User: The target is the tail terminator from Xanthomonadales: MMPISERVMAAVLDQLSTITLANGYETDAGANAKRLMPSAELDGLPALVLTETSELPNQGSATDNSASMSIALGFAVELHGAPDAEDTPAWLGRARADVKRCLLGWSAGLTGDRKRGVRDADGQIGPITYLGSDLVAQPKGAYTAAINVRFVCTYKETFGDPYH
The starting design is a 71-residue minibinder: RSLVEYLREARGDPARFEFIVVAFILLNEDDPAMLREGLEGVEELGREAPSPSADDAIERLRRALEEAERS

Structure prediction before any mutation:
């Protein structure tokens, strides 16, 4: 049994895996999509790596007596380009655009409703918000170029039960 | 812990500061009283220690409060 936060991350990863040329995107970044493993090296490039970064629970109001708790979940998509490809900077730009289209479009639905969220992911993911992107710090001697694309969403748990 | 307490701890980390502000807004988007309390706190923080992060937070909170009061 997986906690709700892990079910949310699994759904996000599945959605990111759809980023392919065959599905109408501008890159195949989703063909090599994975969760970050501690101390693991990337297995092939280009790559897309999903990482949970932060969690913030609802602070509550004086009148909040609900049996459920709302949680903000921060996560990032790291995009790693191939080191020997001449067009890697342009590829990174296209891959970032594909990630934004993939997640924000999924959240907003056909009508572009920024408050919608992802209703078909167990009905559990609140609206996904884009926070921005940054260059990824490179290890000494690394040849990859990378960017970090940051998001936040919300989900609900039963108070005292992170599985329901 | 209050929004302002979280933000004071995050002053040296603009990305975390931004996450906390956006998370607060998302968690309270239908609660104008809570959004107003948050805005007032960040306005005080911005007067105490002016910064681009505080300015951005104030703008985001004003927009969120305005939207919540319309609903």
């Amino acid at each position: 049994m997986m906690p709700i936060s892990e079910r949310v991350m699994a759904a996000v990863l599945d959605q990111l895996s759809t980023i392919t040329l065959a599905n109408g995107y501008e890159t195949d970044a989703g063909a090599n999509a994975k969760r970050l493993m501690p101390s693991a090296e990337l297995d092939g490039l280009p790559a897309l790596v999903l990482t949970e970064t932060s969690e913030l629970p609802n602070q509550g109001s004086a009148t909040d007596n609900s049996a459920s708790m709302s949680i903000a979940l921060g996560f990032a998509v790291e995009l790693h380009g191939a080191p020997d490809a001449e067009d890697t900077p342009a590829w990174l730009g296209r891959a970032r655009a594909d990630v934004k289209r993939c997640l924000l479009g999924w959240s907003a639905g056909l009508t572009g409703d920024r408050k919608r969220g992802v209703r078909d992911a167990d009905g559990q993911i609140g609206p996904i918000t884009y926070l921005g992107s940054d260059l990824v710090a490179q290890p000494k001697g690394a040849y990859t170029a990378a960017i970090n694309v940051r998001f936040v969403c919300t989900y609900k748990e039963t108070f005292g039960d992170p599985y329901h | 812990r209050s929004l302002v307490e979280y933000l004071r701890e995050a002053r040296g980390d603009p990305a975390r500061f931004e996450f906390i502000v956006v998370a607060f807004i998302l968690l309270n988007e239908d609660d104008p009283a809570m959004l107003r309390e948050g805005l007032e706190g960040v306005e005080e923080l911005g007067r105490e220690a002016p910064s681009p992060s505080a300015d951005d937070a104030i703008e985001r909170l004003r927009r969120a409060l305005e939207e919540a009061e319309r609903s």
Where do they meet?

Expert: The site is mostly target strands, with adjoining loops. Binder helix 2 lays F19, V22, A23, L26 and L27 across a largely nonpolar patch that includes target L56, A72, G74, L131 and V152. Binder R16 and E18 reach target S54 and R150, respectively. All structures and outcomes here are computed, not measured.

User: How does the candidate A15N fare?

Expert: Predicted binding is improved. Binder A15, on helix 2, has no lasting contact, whereas N15 hydrogen-bonds to target D134 and R150 and rests against the latter. An amide both donates and accepts hydrogen bonds, which probably suits this oppositely charged pair. A15N joins the running best.

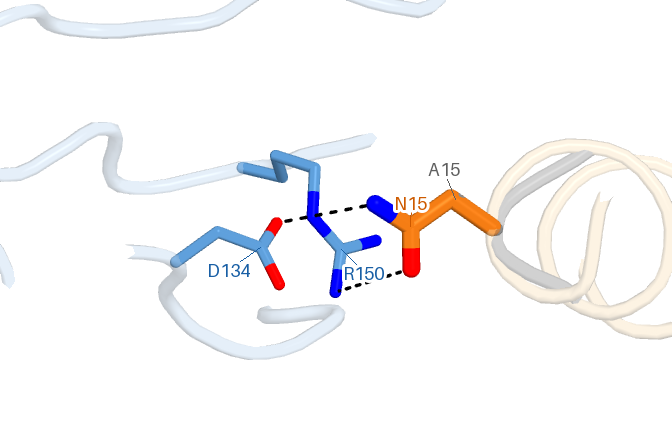
Binder A15N, with the old side chain gray, the new one orange, and target D134 and R150 blue. Throughout, dashed lines are the polar contacts of just the one model drawn; some don't hold up in repeat predictions, and the text doesn't count them.

User: What about A23W?

Expert: It ranks far worse and is dropped. Binder A23 lies against target L56, and with tryptophan there is no reliable placement of the binder. The likely cause is too little room for a large ring.

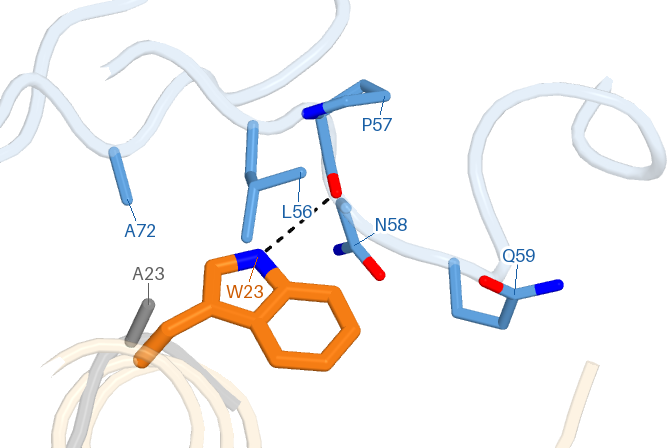
Binder A23W with target L56, P57, N58, Q59 and A72.

User: What does F19Y do?

Expert: Predicted binding is greatly reduced, so F19 stays. Its ring contacts target S54, E55, L56, G74, L131 and V152. The tyrosine complex is too uncertain to interpret, but the added hydroxyl may crowd this site or be buried without a partner.

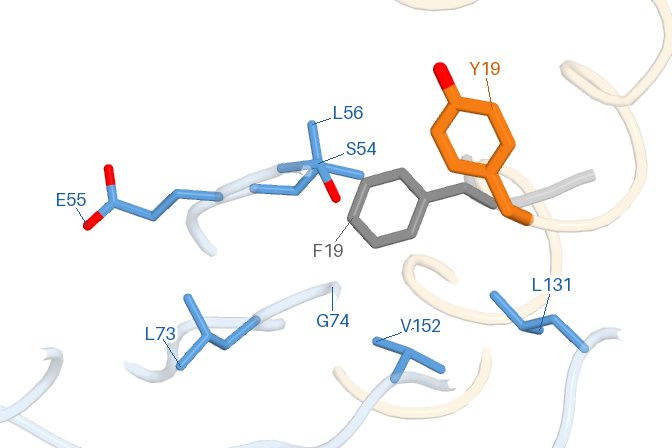
Binder F19Y amid target S54, E55, L56, G74, L131 and V152.

User: And N15E?

Expert: This candidate ranks worse, and N15 is retained. Glutamate still touches target R150, but loses both of asparagine's hydrogen-bond partners and brings negative charge near target D134, which probably repels it. Binder R16 also loses its bond to target S54, and binder F19 its contact with target L131.

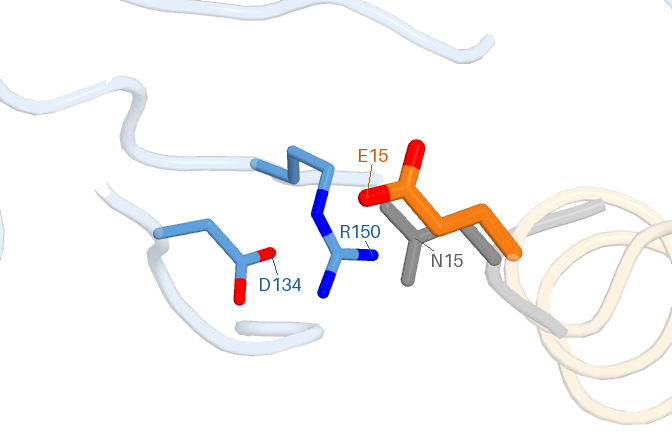
Binder N15E beside target D134 and R150.

User: How does A23L compare?

Expert: It ranks far worse, leaving A23 in place. Alanine's contact with target L56 gives way to an unreliable model. Since both leucine and tryptophan fare badly, a small side chain seems to matter more here than added hydrophobic surface.

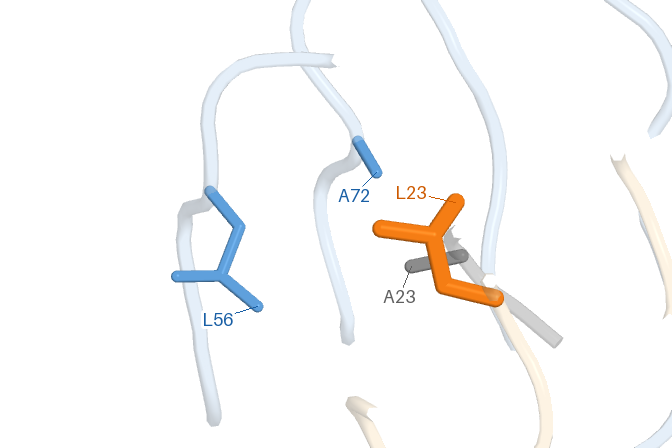
Binder A23L near target L56 and A72.

User: What happens with R1Q?

Expert: Predicted binding is essentially unchanged, and the substitution is not kept. R1, in the binder's opening loop, makes a backbone hydrogen bond with target Q59, which glutamine only grazes. That bond appears dispensable.

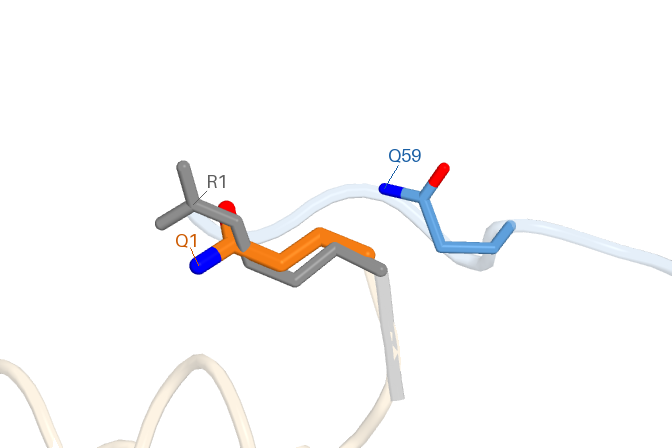
Binder R1Q with target Q59.

User: And Y6H?

Expert: It ranks about the same, so Y6 remains on binder helix 1. Histidine preserves the contact with target L56 but not the hydrogen bond to target Q59, while binder V22 loses touch with target T129. A smaller ring seems adequate here.

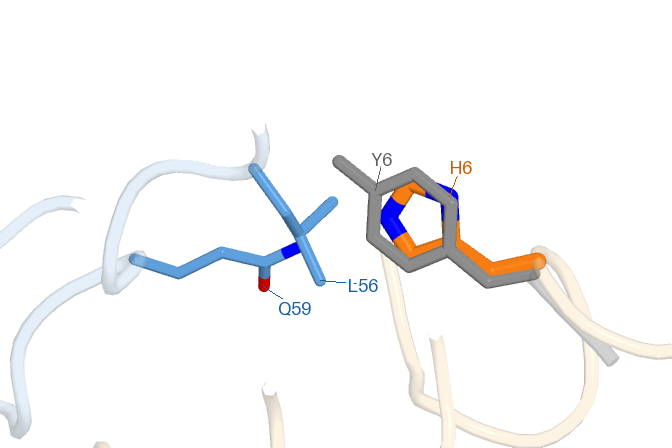
Binder Y6H beside target L56 and Q59.

User: How does V22L do?

Expert: Predicted binding is sharply reduced, and V22 stays. Valine nestles against target T129, L131 and V152, whereas leucine yields no trustworthy arrangement. Its longer reach may keep helix 2 from settling onto the strands.

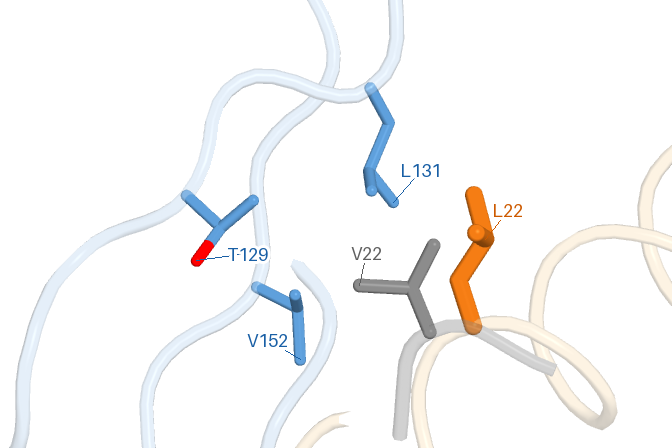
Binder V22L with target T129, L131 and V152.

User: What about E67D?

Expert: The ranking is about level, so the running best keeps E67. On binder helix 4, this glutamate forms a salt bridge with target K115, while the shorter aspartate makes no lasting contact. The bridge apparently contributes little.

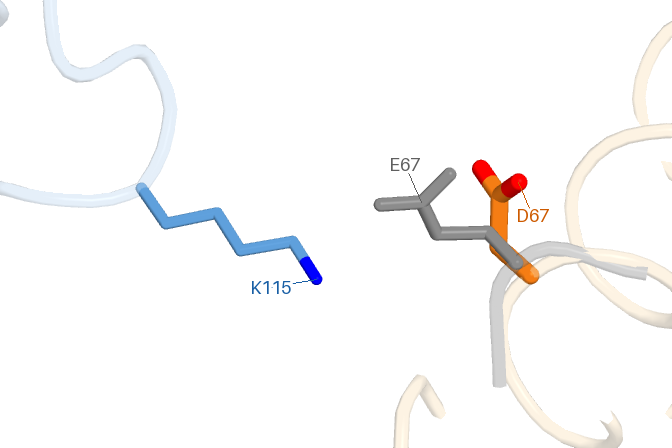
Binder E67D and target K115.

User: What does V22W give?

Expert: It ranks far worse and is discarded. Tryptophan still meets target T129 and L131 but loses V152, and binder E18 loses contact with target L131. Taken with V22L, this suggests that extra bulk disturbs the fit.

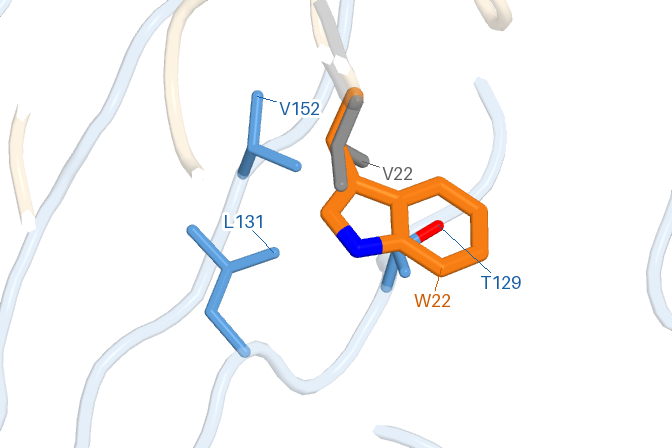
Binder V22W with target T129, L131 and V152.

User: And E18D?

Expert: Predicted binding is about unchanged, and E18 stays. Glutamate lies against target L131 and forms a salt bridge with target R150, whereas aspartate merely brushes L131. The salt bridge therefore seems to offer little net benefit.

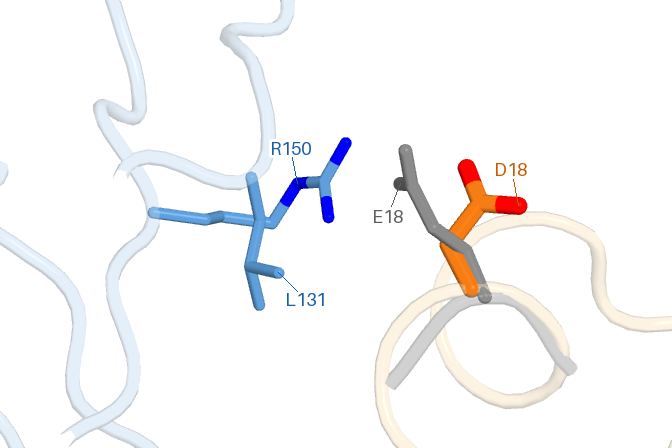
Binder E18D near target L131 and R150.

User: How does L26V fare?

Expert: This candidate roughly ties with the running best and is not adopted. Leucine touches target V152 and T154, but valine reaches only T154, and binder F19 loses target L131. Position 26 appears to tolerate a smaller nonpolar side chain.

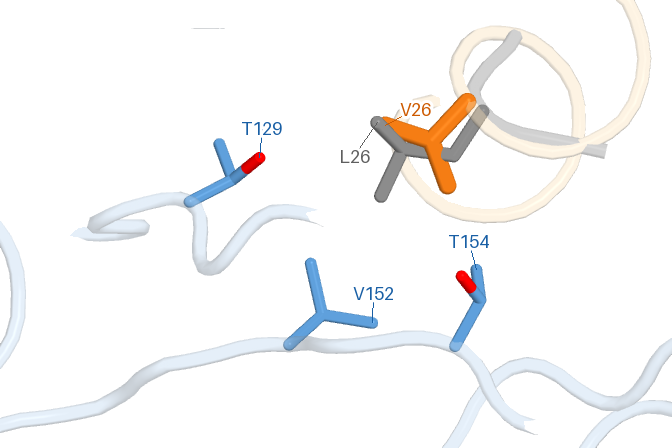
Binder L26V with target T129, V152 and T154.

User: What happens with E29Y?

Expert: Predicted binding is reduced, so E29 remains. This binder loop residue only skims target K115, and tyrosine finds no lasting partner. Binder E18 also loses contact with target L131, but these small changes do not clearly explain the result.

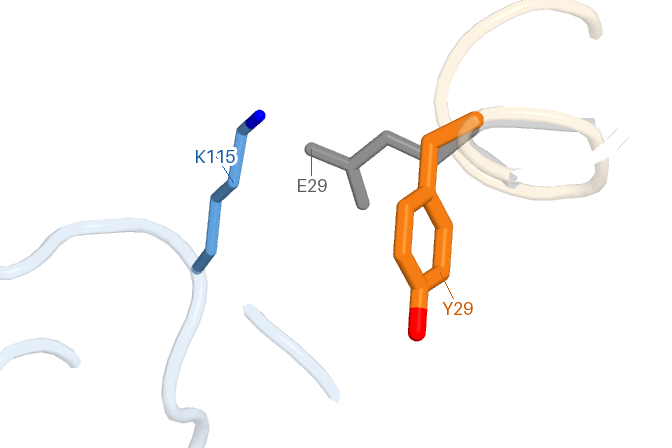
Binder E29Y and target K115.

User: What about E18Q?

Expert: It ranks better, making the running best A15N+E18Q. Glutamine keeps the contact with target L131, replaces the salt bridge to target R150 with a hydrogen bond, and adds a hydrogen bond to the L131 backbone. The amide can donate a hydrogen where a carboxylate cannot, which plausibly explains the gain.

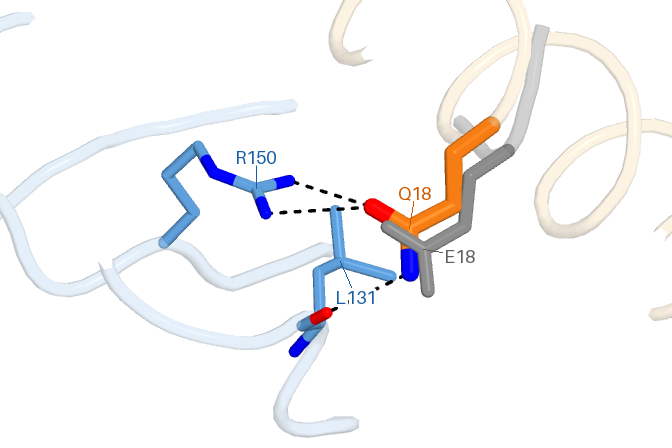
Binder E18Q beside target L131 and R150.

User: How does F19I compare?

Expert: It ranks far worse, and F19 is retained. Phenylalanine spans the patch from target S54 to V152, while isoleucine leaves the binder's position uncertain. A shorter, branched side chain probably cannot cover the same surface as the flat ring.

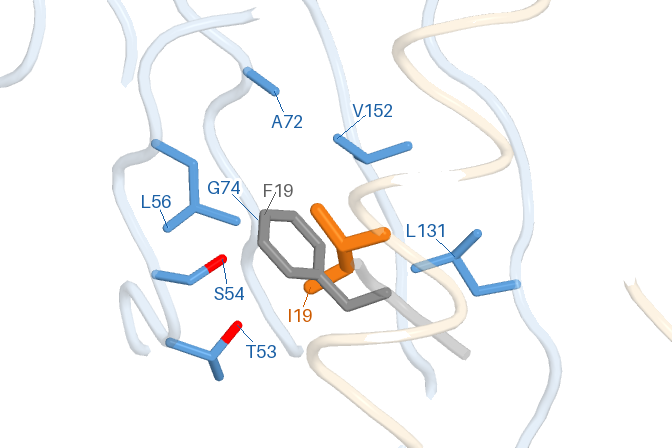
Binder F19I amid target S54, L56, A72, G74, L131 and V152.

User: And F19Y, now with Q18 present?

Expert: Predicted binding is again greatly reduced, so F19 stays. Phenylalanine has the same contacts as before, and tyrosine again gives no dependable complex. Changing the neighboring residue does not appear to accommodate the hydroxyl.

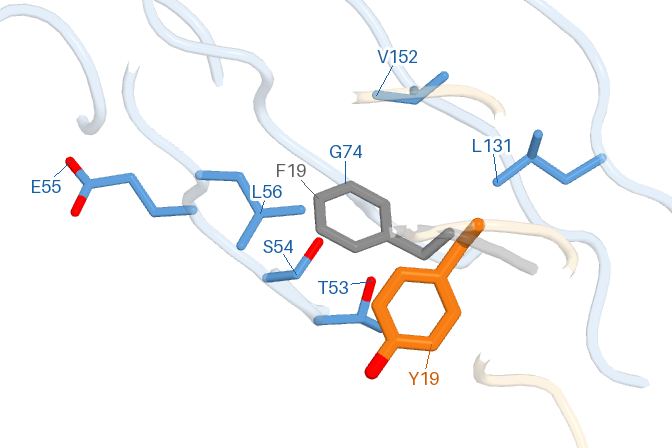
Binder F19Y with target S54, E55, L56, G74, L131 and V152.

User: What does R16Q do?

Expert: Predicted binding is improved, and the substitution is carried forward. At this helix 2 position, both arginine and glutamine hydrogen-bond to target S54, so the contacts do not explain the gain. A shorter, neutral side chain might make that bond at lower cost.

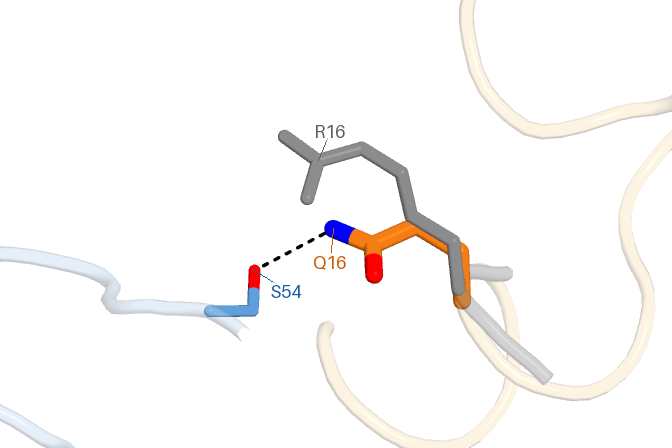
Binder R16Q beside target S54.

User: Which design is best overall?

Expert: A15N+R16Q+E18Q, which ranks far better than the start and has a confidently predicted interface. Its sequence is: RSLVEYLREARGDPNQFQFIVVAFILLNEDDPAMLREGLEGVEELGREAPSPSADDAIERLRRALEEAERS

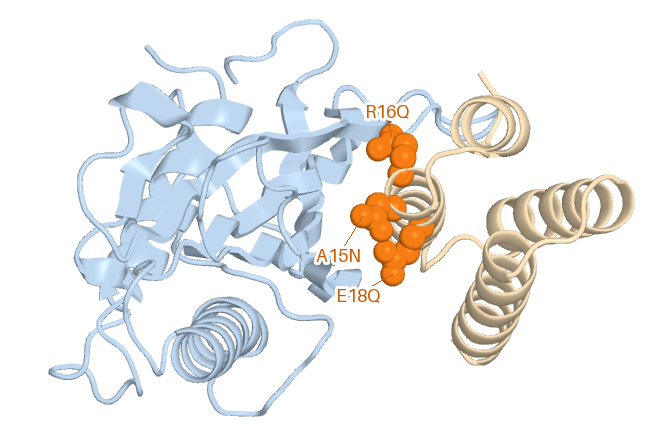
The whole complex, with the target pale blue, the binder pale orange, and the side chains of A15N+R16Q+E18Q as orange spheres.

User: What does this target want from a binder?

Expert: The predictions favor a closely fitted nonpolar face on binder helix 2. That means phenylalanine at 19, compact valine at 22 against target T129 and L131, and small alanine at 23 against target L56. Binder L26 and L27 extend this face, with valine tolerated at 26 and position 27 untested.

Beside that face, they favor neutral amides: binder N15 for target D134 and R150, binder Q16 for target S54, and binder Q18 for target R150 and the L131 backbone. Hydrogen bonds to target Q59 and the salt bridge to target K115 seem optional.

On the binder, the predictions argue against tyrosine or isoleucine at 19, larger side chains at 22 or 23, negative charge at 15, and tyrosine at 29.